The target was an HPt domain-containing protein from Salinimonas.

Target sequence: MVDMTKVPECELSRRLGGDSTLVRKLLCRFSANLPILIVRLSLAIKSNDASRAKSQITMLEEVAKSIGAADLEDQLSMLRVQLADLPAENPGLLQTDVETIAVNFRQHLEKRFAITPEDRPDSTVL

Starting binder sequence: PFFFGPPPGGFYGDKHYIKKEIVEKIEKLMEQLDKLYKQSKKAYNEYQMADKKNEKKAYRKLQKIEKKIHKVARELMKIIQSLPQ

In silico complex, binder last:
């Protein structure tokens, strides 16, 4: 049973004053746009565009930090290190790492914030 | 209940305790991001469908949209990060 007036304790919740409506609104929109964010990261990697890939990782790291997803921060940091030497030695492994990060983001949002893909404001991306 | 008892610890209340102008700015930036993500999806589809002669142009268009997304997302993150924890 989820209490709609409570938000998980995390940096985002604290900065937004415990405003559960605003927190959930932000995260629902992030969740809805996550597929295109992941596709863009994959594209930057496949295109050997390390600068663009690192920028996208930085944005995702900041989100992960703000929602208390320390394991995701670590996964993104490790991915950033791998981007130092594009083209990748093992592009398939790198793509698998990207896809794992995407799954873990959705799982964190689902477990901590009760946000599902069906709650997104724009489903045309999928 | 937290209205008639001791003040709730660690609870900041609802969104009206963040200045209305700041909430409006956050919501405006979220709307801008939604529009840009729509443009990004279109540009990605165009890139996927591009032949050799159009591939470079489609990629540059995608990059331009992504730069705009990063700019708006950074502004949004900075506003949120400027709020006290």
């Amino acid at each position: 049973m989820v209490d709609m007036t409570k938000v998980p304790e995390c940096e985002l919740s604290r900065r937004l004053g415990g405003d559960s409506t605003l927190v959930r609104k932000l995260l629902c929109r992030f969740s809805a746009n996550l597929p295109i964010l992941i596709v863009r990261l994959s594209l930057a990697i496949k295109s050997n565009d390390a600068s663009r890939a690192k920028s996208q990782i930085t944005m995702l790291e900041e989100v992960a930090k703000s929602i208390g997803a320390a394991d995701l921060e670590d996964q993104l940091s490790m991915l950033r290190v791998q981007l130092a030497d594009l083209p990748a030695e093992n592009p398939g492994l790198l793509q698998t790492d990207v896809e794992t990060i995407a799954v873990n983001f959705r799982q964190h949002l689902e477990k901590r914030f009760a946000i599902t893909p069906e709650d997104r404001p724009d489903s045309t991306v999928l | 209940p937290f209205f008639f008892g001791p003040p709730p610890g660690g609870f900041y209340g609802d969104k009206h305790y963040i200045k209305k102008e700041i909430v409006e700015k956050i919501e405006k930036l979220m709307e801008q991001l939604d529009k840009l993500y729509k443009q990004s999806k279109k540009a990605y589809n165009e890139y996927q469908m591009a032949d050799k002669k159009n591939e470079k142009k489609a990629y540059r268009k995608l990059q331009k949209i992504e730069k705009k997304i990063h700019k708006v997302a950074r502004e949004l993150m900075k506003i949120i990060q400027s709020l006290p924890q």

Every structure and binding outcome here came from computational prediction, and none was measured.

## Step 1

We began with Y44L+I80M, using the starting binder as the template, the design to beat. Y44, in the binder's first helix, rested on target V39 and L43; I80, in its second, lay against target L12, R15 and L16.

This variant was predicted to engage the target far less tightly than the template. No reliable pose emerged, but either change could have spoiled a hydrophobic fit.

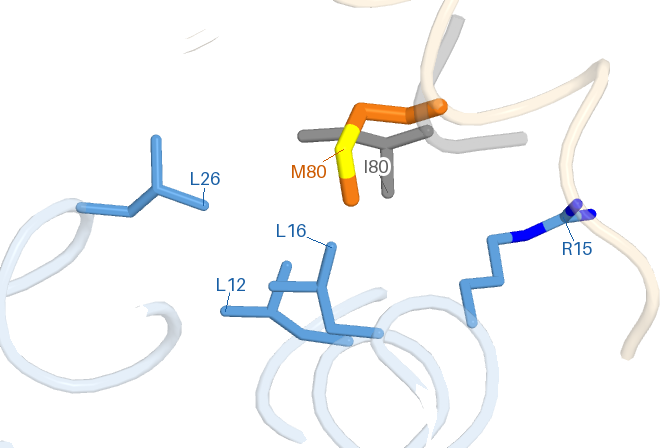
I80M near target L12, R15, L16 and L26, with the old side chain gray, the new one orange and target residues blue. In every panel, a dashed line is a polar contact in that particular model; the text goes by what most predictions agree on, which may be fewer bonds.

## Step 2

Next came F11I+E31K+K41R+E66R. Loop residue F11 had no steady contact, E31 grazed target R29, and K41 leaned on target I36. E66, in the second helix, formed salt bridges with target R40 and R52 and a hydrogen bond to Q56.

With these in place, predicted binding was worse. The binder shifted, R41 meeting target D122 and R66 reaching target I36 and L126. Putting a positive charge between arginines probably contributed.

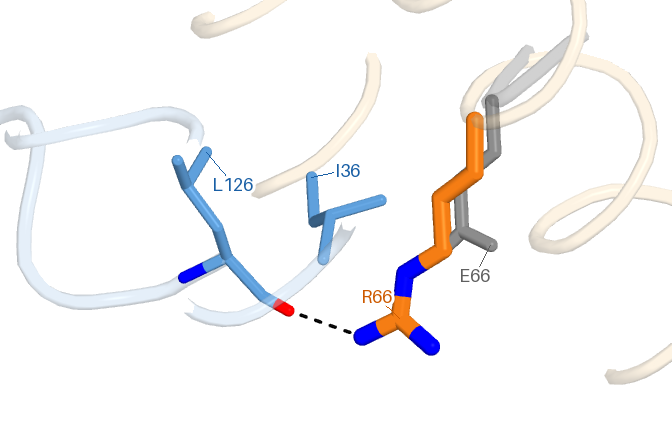
E66R with target I36 and L126, the old binder laid onto the new pose.

## Step 3

In Y12Q+L83Y, both changes fell in loops. Y12 had no stable partner, while L83 nestled against target R15 and made a backbone hydrogen bond to it.

Carrying these, the binder was severely impaired in predicted binding. Y83 only brushed R15, and binder Q85 lost target R14 and R15, suggesting the bulky ring unsettled the tail.

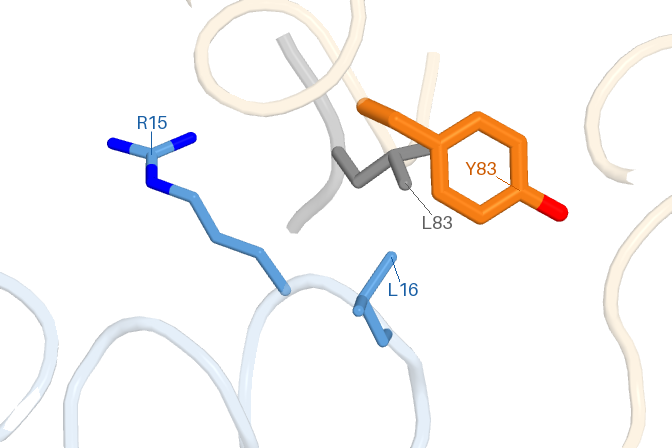
L83Y beside target R15 and L16.

## Step 4

Y12N+Y47V altered that same loop tyrosine along with Y47, which covered target L43 from the first helix.

Assessed for binding, the variant was predicted to hold less strongly than the template. Neither new residue made lasting contact; valine was presumably too short to reach L43.

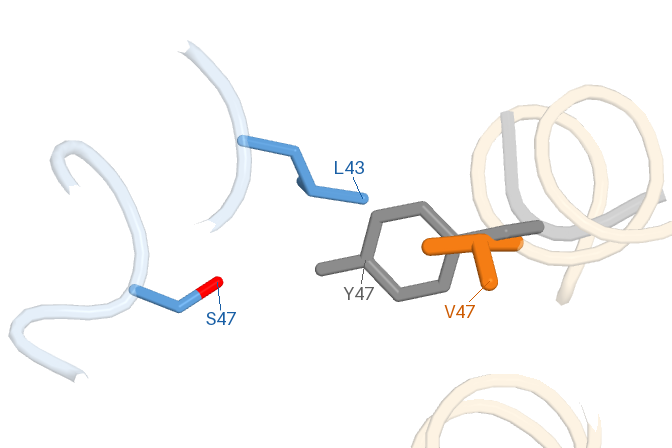
Y47V near target L43 and S47.

## Step 5

Then came M30F+Y37H+Q63L+L83E. In the first helix, M30 sat against target K25, L26 and R29, and Y37 against target N33, I36 and L37. Q63 hydrogen-bonded to target D49, and L83 held target R15.

This variant was a much weaker predicted binder, with no trustworthy pose. Crowding at 30 or added polarity at 37 might explain it, though no change was isolated.

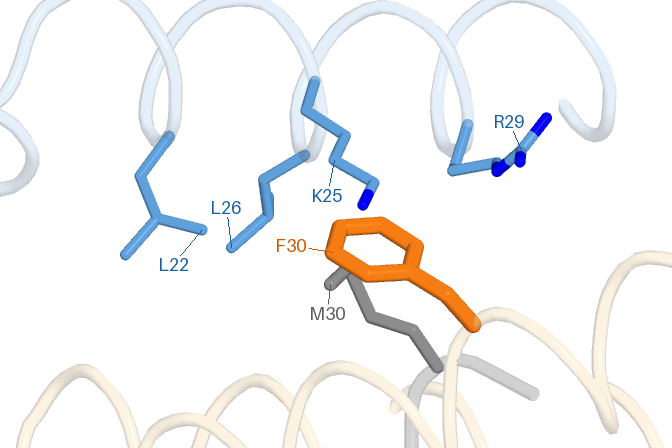
M30F among target L22, K25, L26 and R29.

## Step 6

Y44L+P84E replaced the tyrosine over target V39 and L43, and a tail proline that skimmed target R14 and R15.

The binder bearing them was expected to engage far less tightly. L44 touched target I36 and V39 but missed L43. E84 settled against R14, while binder Q85 lost its hold. Leucine's shorter reach or a looser tail could have been responsible.

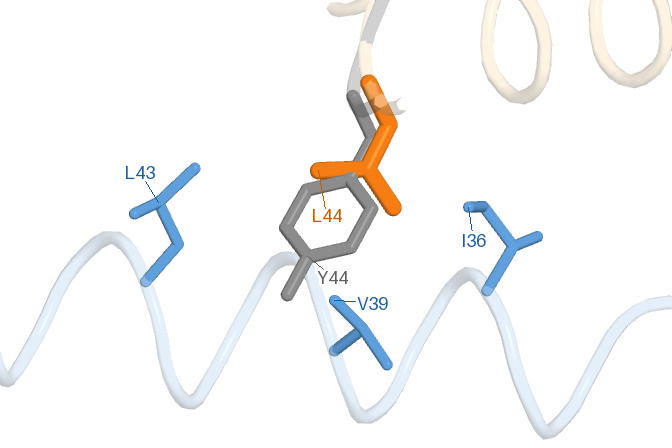
Y44L with target I36, V39 and L43.

## Step 7

I26A+Q63E+E66K+L83M involved I26, resting on target L22 from the first helix, and the residues facing target D49, the R40/R52 pair and R15, respectively.

With these changes, modelled binding was far worse, and the pose uncertain. E63 would have put an acid beside D49, and K66 a base beside arginines, so repulsion was plausible.

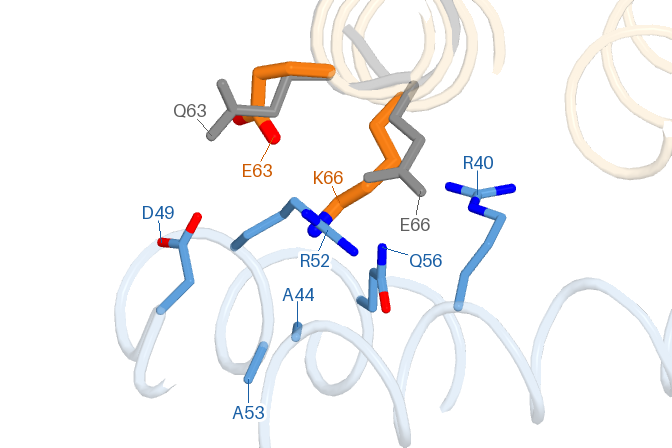
E66K and Q63E near target R40, D49, R52 and Q56, the variant laid onto the earlier pose.

## Step 8

In Y12M+I26M+D34Q+Q81E, Y12 had no steady contact and I26 touched target L22. D34 formed a salt bridge with target R29, and Q81 made a backbone hydrogen bond to target R15.

Carrying this set, the binder was greatly impaired in computed binding and found no dependable pose. Neutralizing D34 or reshaping the contact at 26 may have hurt.

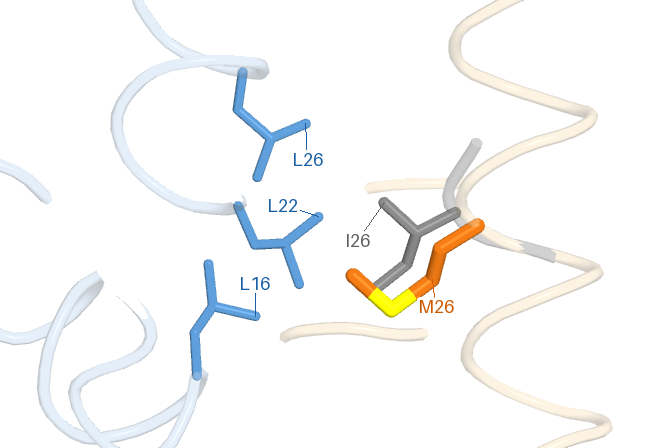
I26M near target L16, L22 and L26.

## Step 9

Next was K15Y+E27P+M30N+I69L. Loop residue K15 lay against target D19, E27 formed a salt bridge with target K25, M30 covered target K25, L26 and R29, and I69 grazed target R40.

The variant was predicted to bind far less strongly, without a credible pose. Proline could have distorted the first helix, and asparagine likely suited L26 poorly.

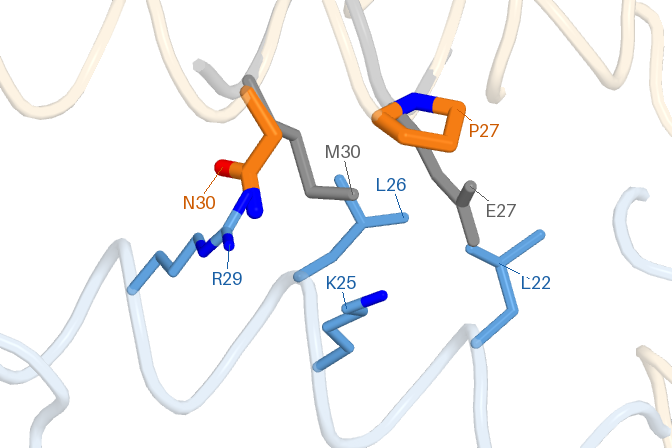
M30N and E27P near target L22, K25, L26 and R29, the variant laid onto the earlier pose.

## Step 10

G13Q+D34E changed a loop glycine with no steady contact and lengthened the acid paired with target R29.

This variant was about the same in predicted binding, and the template stayed. E34 lost the salt bridge, only brushing target R29, N33 and S123. New contacts from binder G10 and F11 to target K6, V7 and E9 perhaps compensated.

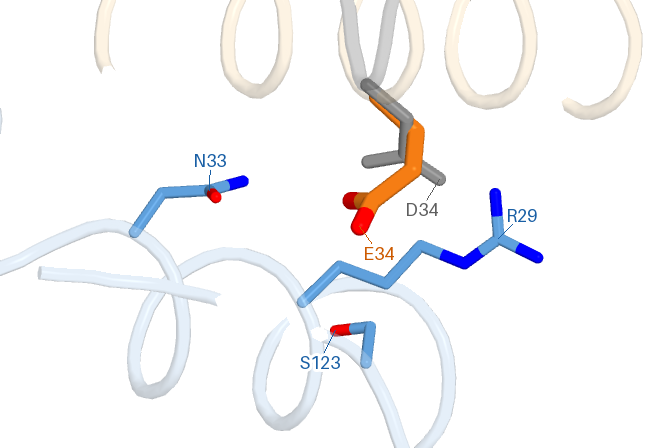
D34E with target R29, N33 and S123.

## Step 11

In Y12F+I18K+Y44L+L83M, Y12 had no regular partner, and loop residue I18 touched target L16. Y44 lay on target V39 and L43, and L83 on target R15.

The binder bearing these was modelled as engaging far less tightly. K18 left L16, and L44 again missed L43, although M83 kept its backbone bond and reached L16. Lost hydrophobic cover was a likely cost. Y44L had fared badly each time, but never appeared alone.

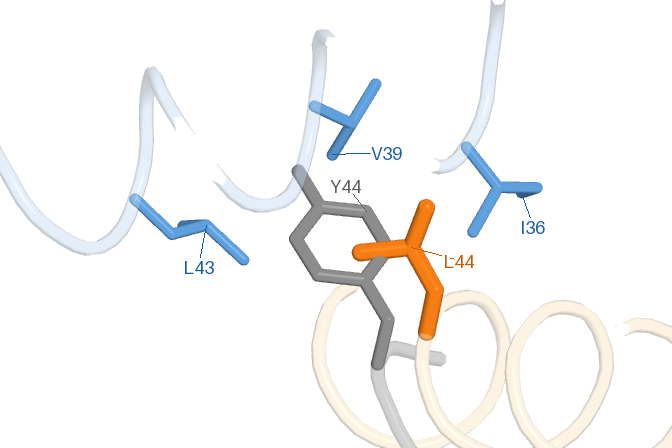
Y44L beside target I36, V39 and L43.

## Step 12

Y12F+E66V+L76R+Q81E combined the loop tyrosine with changes in the second helix. There, E66 paired with target R40 and R52, L76 grazed target L26, and Q81 bonded to target R15.

With these in place, predicted binding was much worse, and no pose was convincing. Valine could not form salt bridges, and arginine may have been unwelcome near L26.

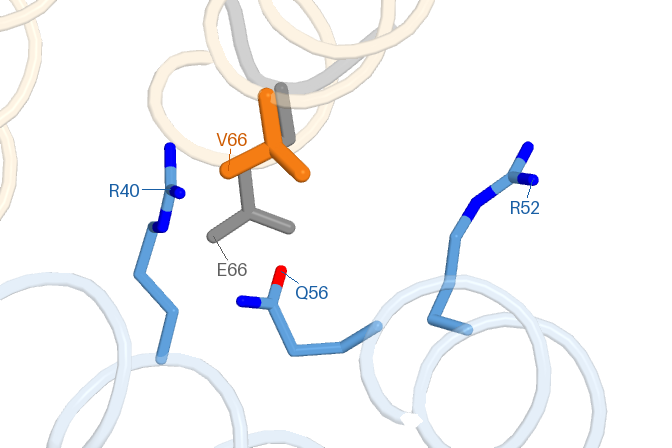
E66V facing target R40, R52 and Q56.

## Step 13

E66D+Q85N shortened both side chains by one carbon. E66 had engaged target R40, R52 and Q56; the terminal Q85 had hydrogen-bonded to target R14 and leaned on R15.

Carrying them, the binder was improved in predicted binding and became the template. D66 kept the salt bridges and the Q56 bond, N85 added a backbone bond to R14, and binder F11 met target G18. Shorter side chains may have fixed these polar contacts more firmly, though the credit could not be divided.

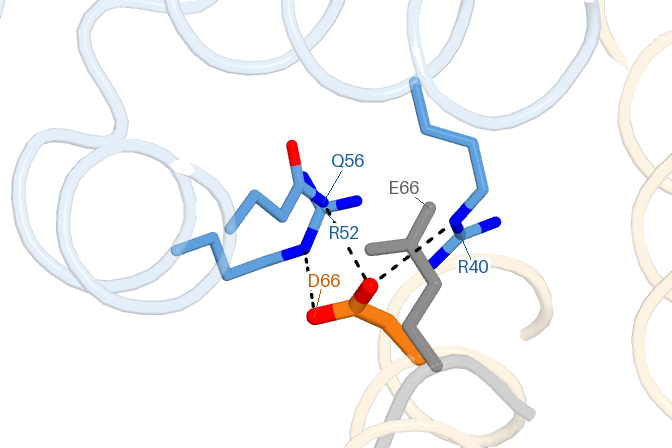
E66D with target R40, R52 and Q56.

## Step 14

Then came F3L+H16Q+I26Y+E31A. Loop residue F3 had no steady contact, H16 lay against target G17, I26 touched target L22, and E31 skimmed target R29.

The variant was expected to bind far less strongly than the new template, and its placement was unreliable. Alanine, methionine and now tyrosine at 26 had all accompanied steep declines, hinting that isoleucine's shape mattered.

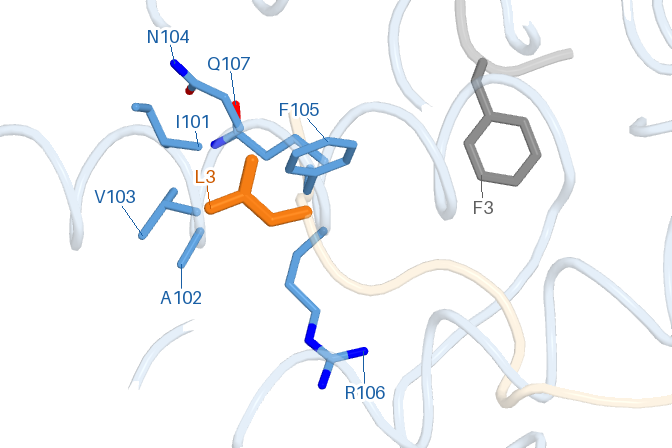
F3L near target I101 through Q107, the variant laid onto the earlier pose.

## Step 15

M30I+Y37F+L62F+I69R spanned both helices. M30 covered target K25, L26 and R29, and Y37 covered target N33, I36 and L37. L62 and I69 only grazed target L43 and R40, respectively.

This variant was a stronger predicted binder and became the template. I30 and F37 kept their partners in a shifted pose, and F62 lay against target V39 and L43, while binder Y44 left L43. Binder Q63 gained a hydrogen bond to target R52, and H70 one to target Q56. Fuller hydrophobic packing perhaps outweighed R69's like charge near R40, though no change was tested alone.

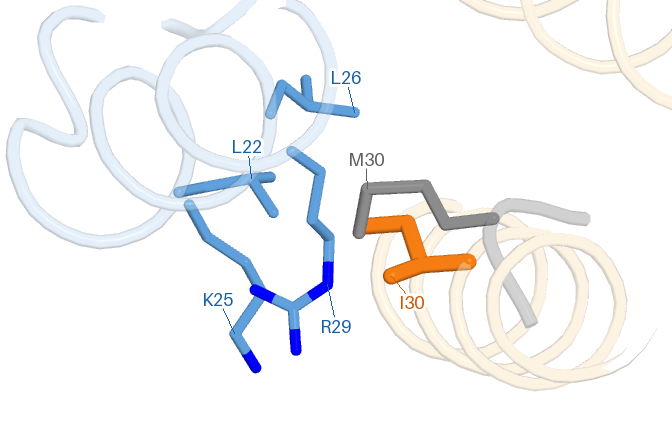
M30I among target L22, K25, L26 and R29.

## Step 16

In H16Y+I30T+D66K+R69E, H16 shared a backbone hydrogen bond with target G17, and I30 covered target K25, L26 and R29. D66 formed a salt bridge with target R40, and R69 sat close by.

The binder bearing these was predicted to engage far less tightly, with no secure pose. An acid at 69 evidently did not rescue a set that reversed the charge at 66 and made 30 more polar.

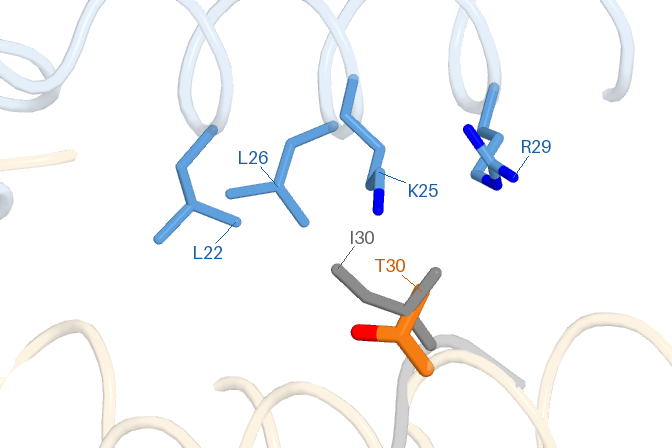
I30T near target L22, K25, L26 and R29, the variant laid onto the earlier pose.

## Step 17

Q48W+R74Y placed an aromatic residue in each helix, at positions with no steady target contact.

With these in place, computed binding was far worse. W48 found no lasting partner, and Y74 met target M59, but binder I80 lost target L16 and N85 lost its backbone bond to target R14. The new ring might have nudged the helix's end away.

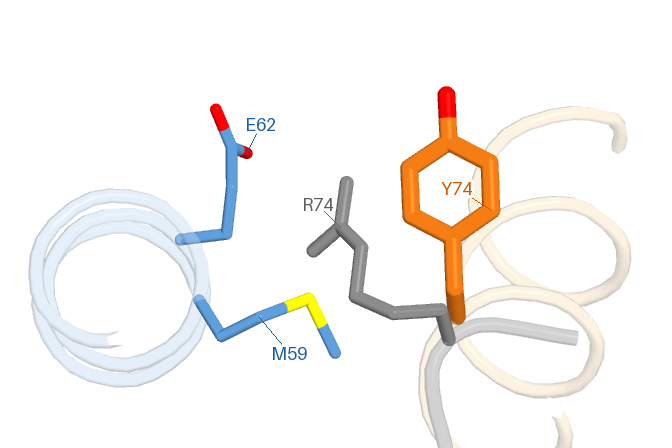
R74Y near target M59 and E62.

## What the predictions favored

The best design came from step 15, carrying M30I+Y37F+L62F+E66D+I69R+Q85N. It was predicted to bind far better than the starting binder, with a confidently modelled interface.

Final sequence: PFFFGPPPGGFYGDKHYIKKEIVEKIEKLIEQLDKLFKQSKKAYNEYQMADKKNEKKAYRKFQKIDKKRHKVARELMKIIQSLPN

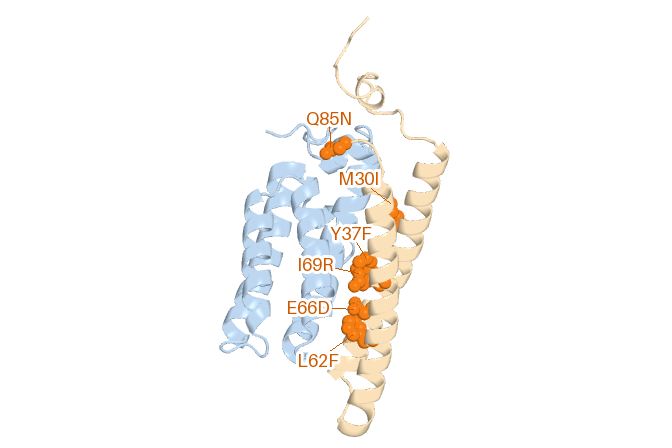
The final complex, target pale blue and binder pale orange, with side chains that differ from the start as orange spheres.

Because changes always came in groups, each preference remained an inference. The predictions favored branched hydrophobic residues at binder 18, 26, 30 and 80, against target L16, L22 and L26. They favored aromatic rings at 37, 44 and 62, over target I36, L37, V39 and L43, and retained M77 against target M59.

Around that surface, the favored designs met target K25, R29 and R40 with acids at binder 27, 34 and 66, although the salt bridge from 34 appeared replaceable. Binder Q63 and H70 supplied hydrogen bonds, and a tail bearing L83 and N85 held target R14 and R15.

The predictions argued against a basic or nonpolar residue at 66, polar or aromatic residues at 30, leucine at 44, proline in the first helix, and added bulk that disturbed the tail's hold on the target's arginines.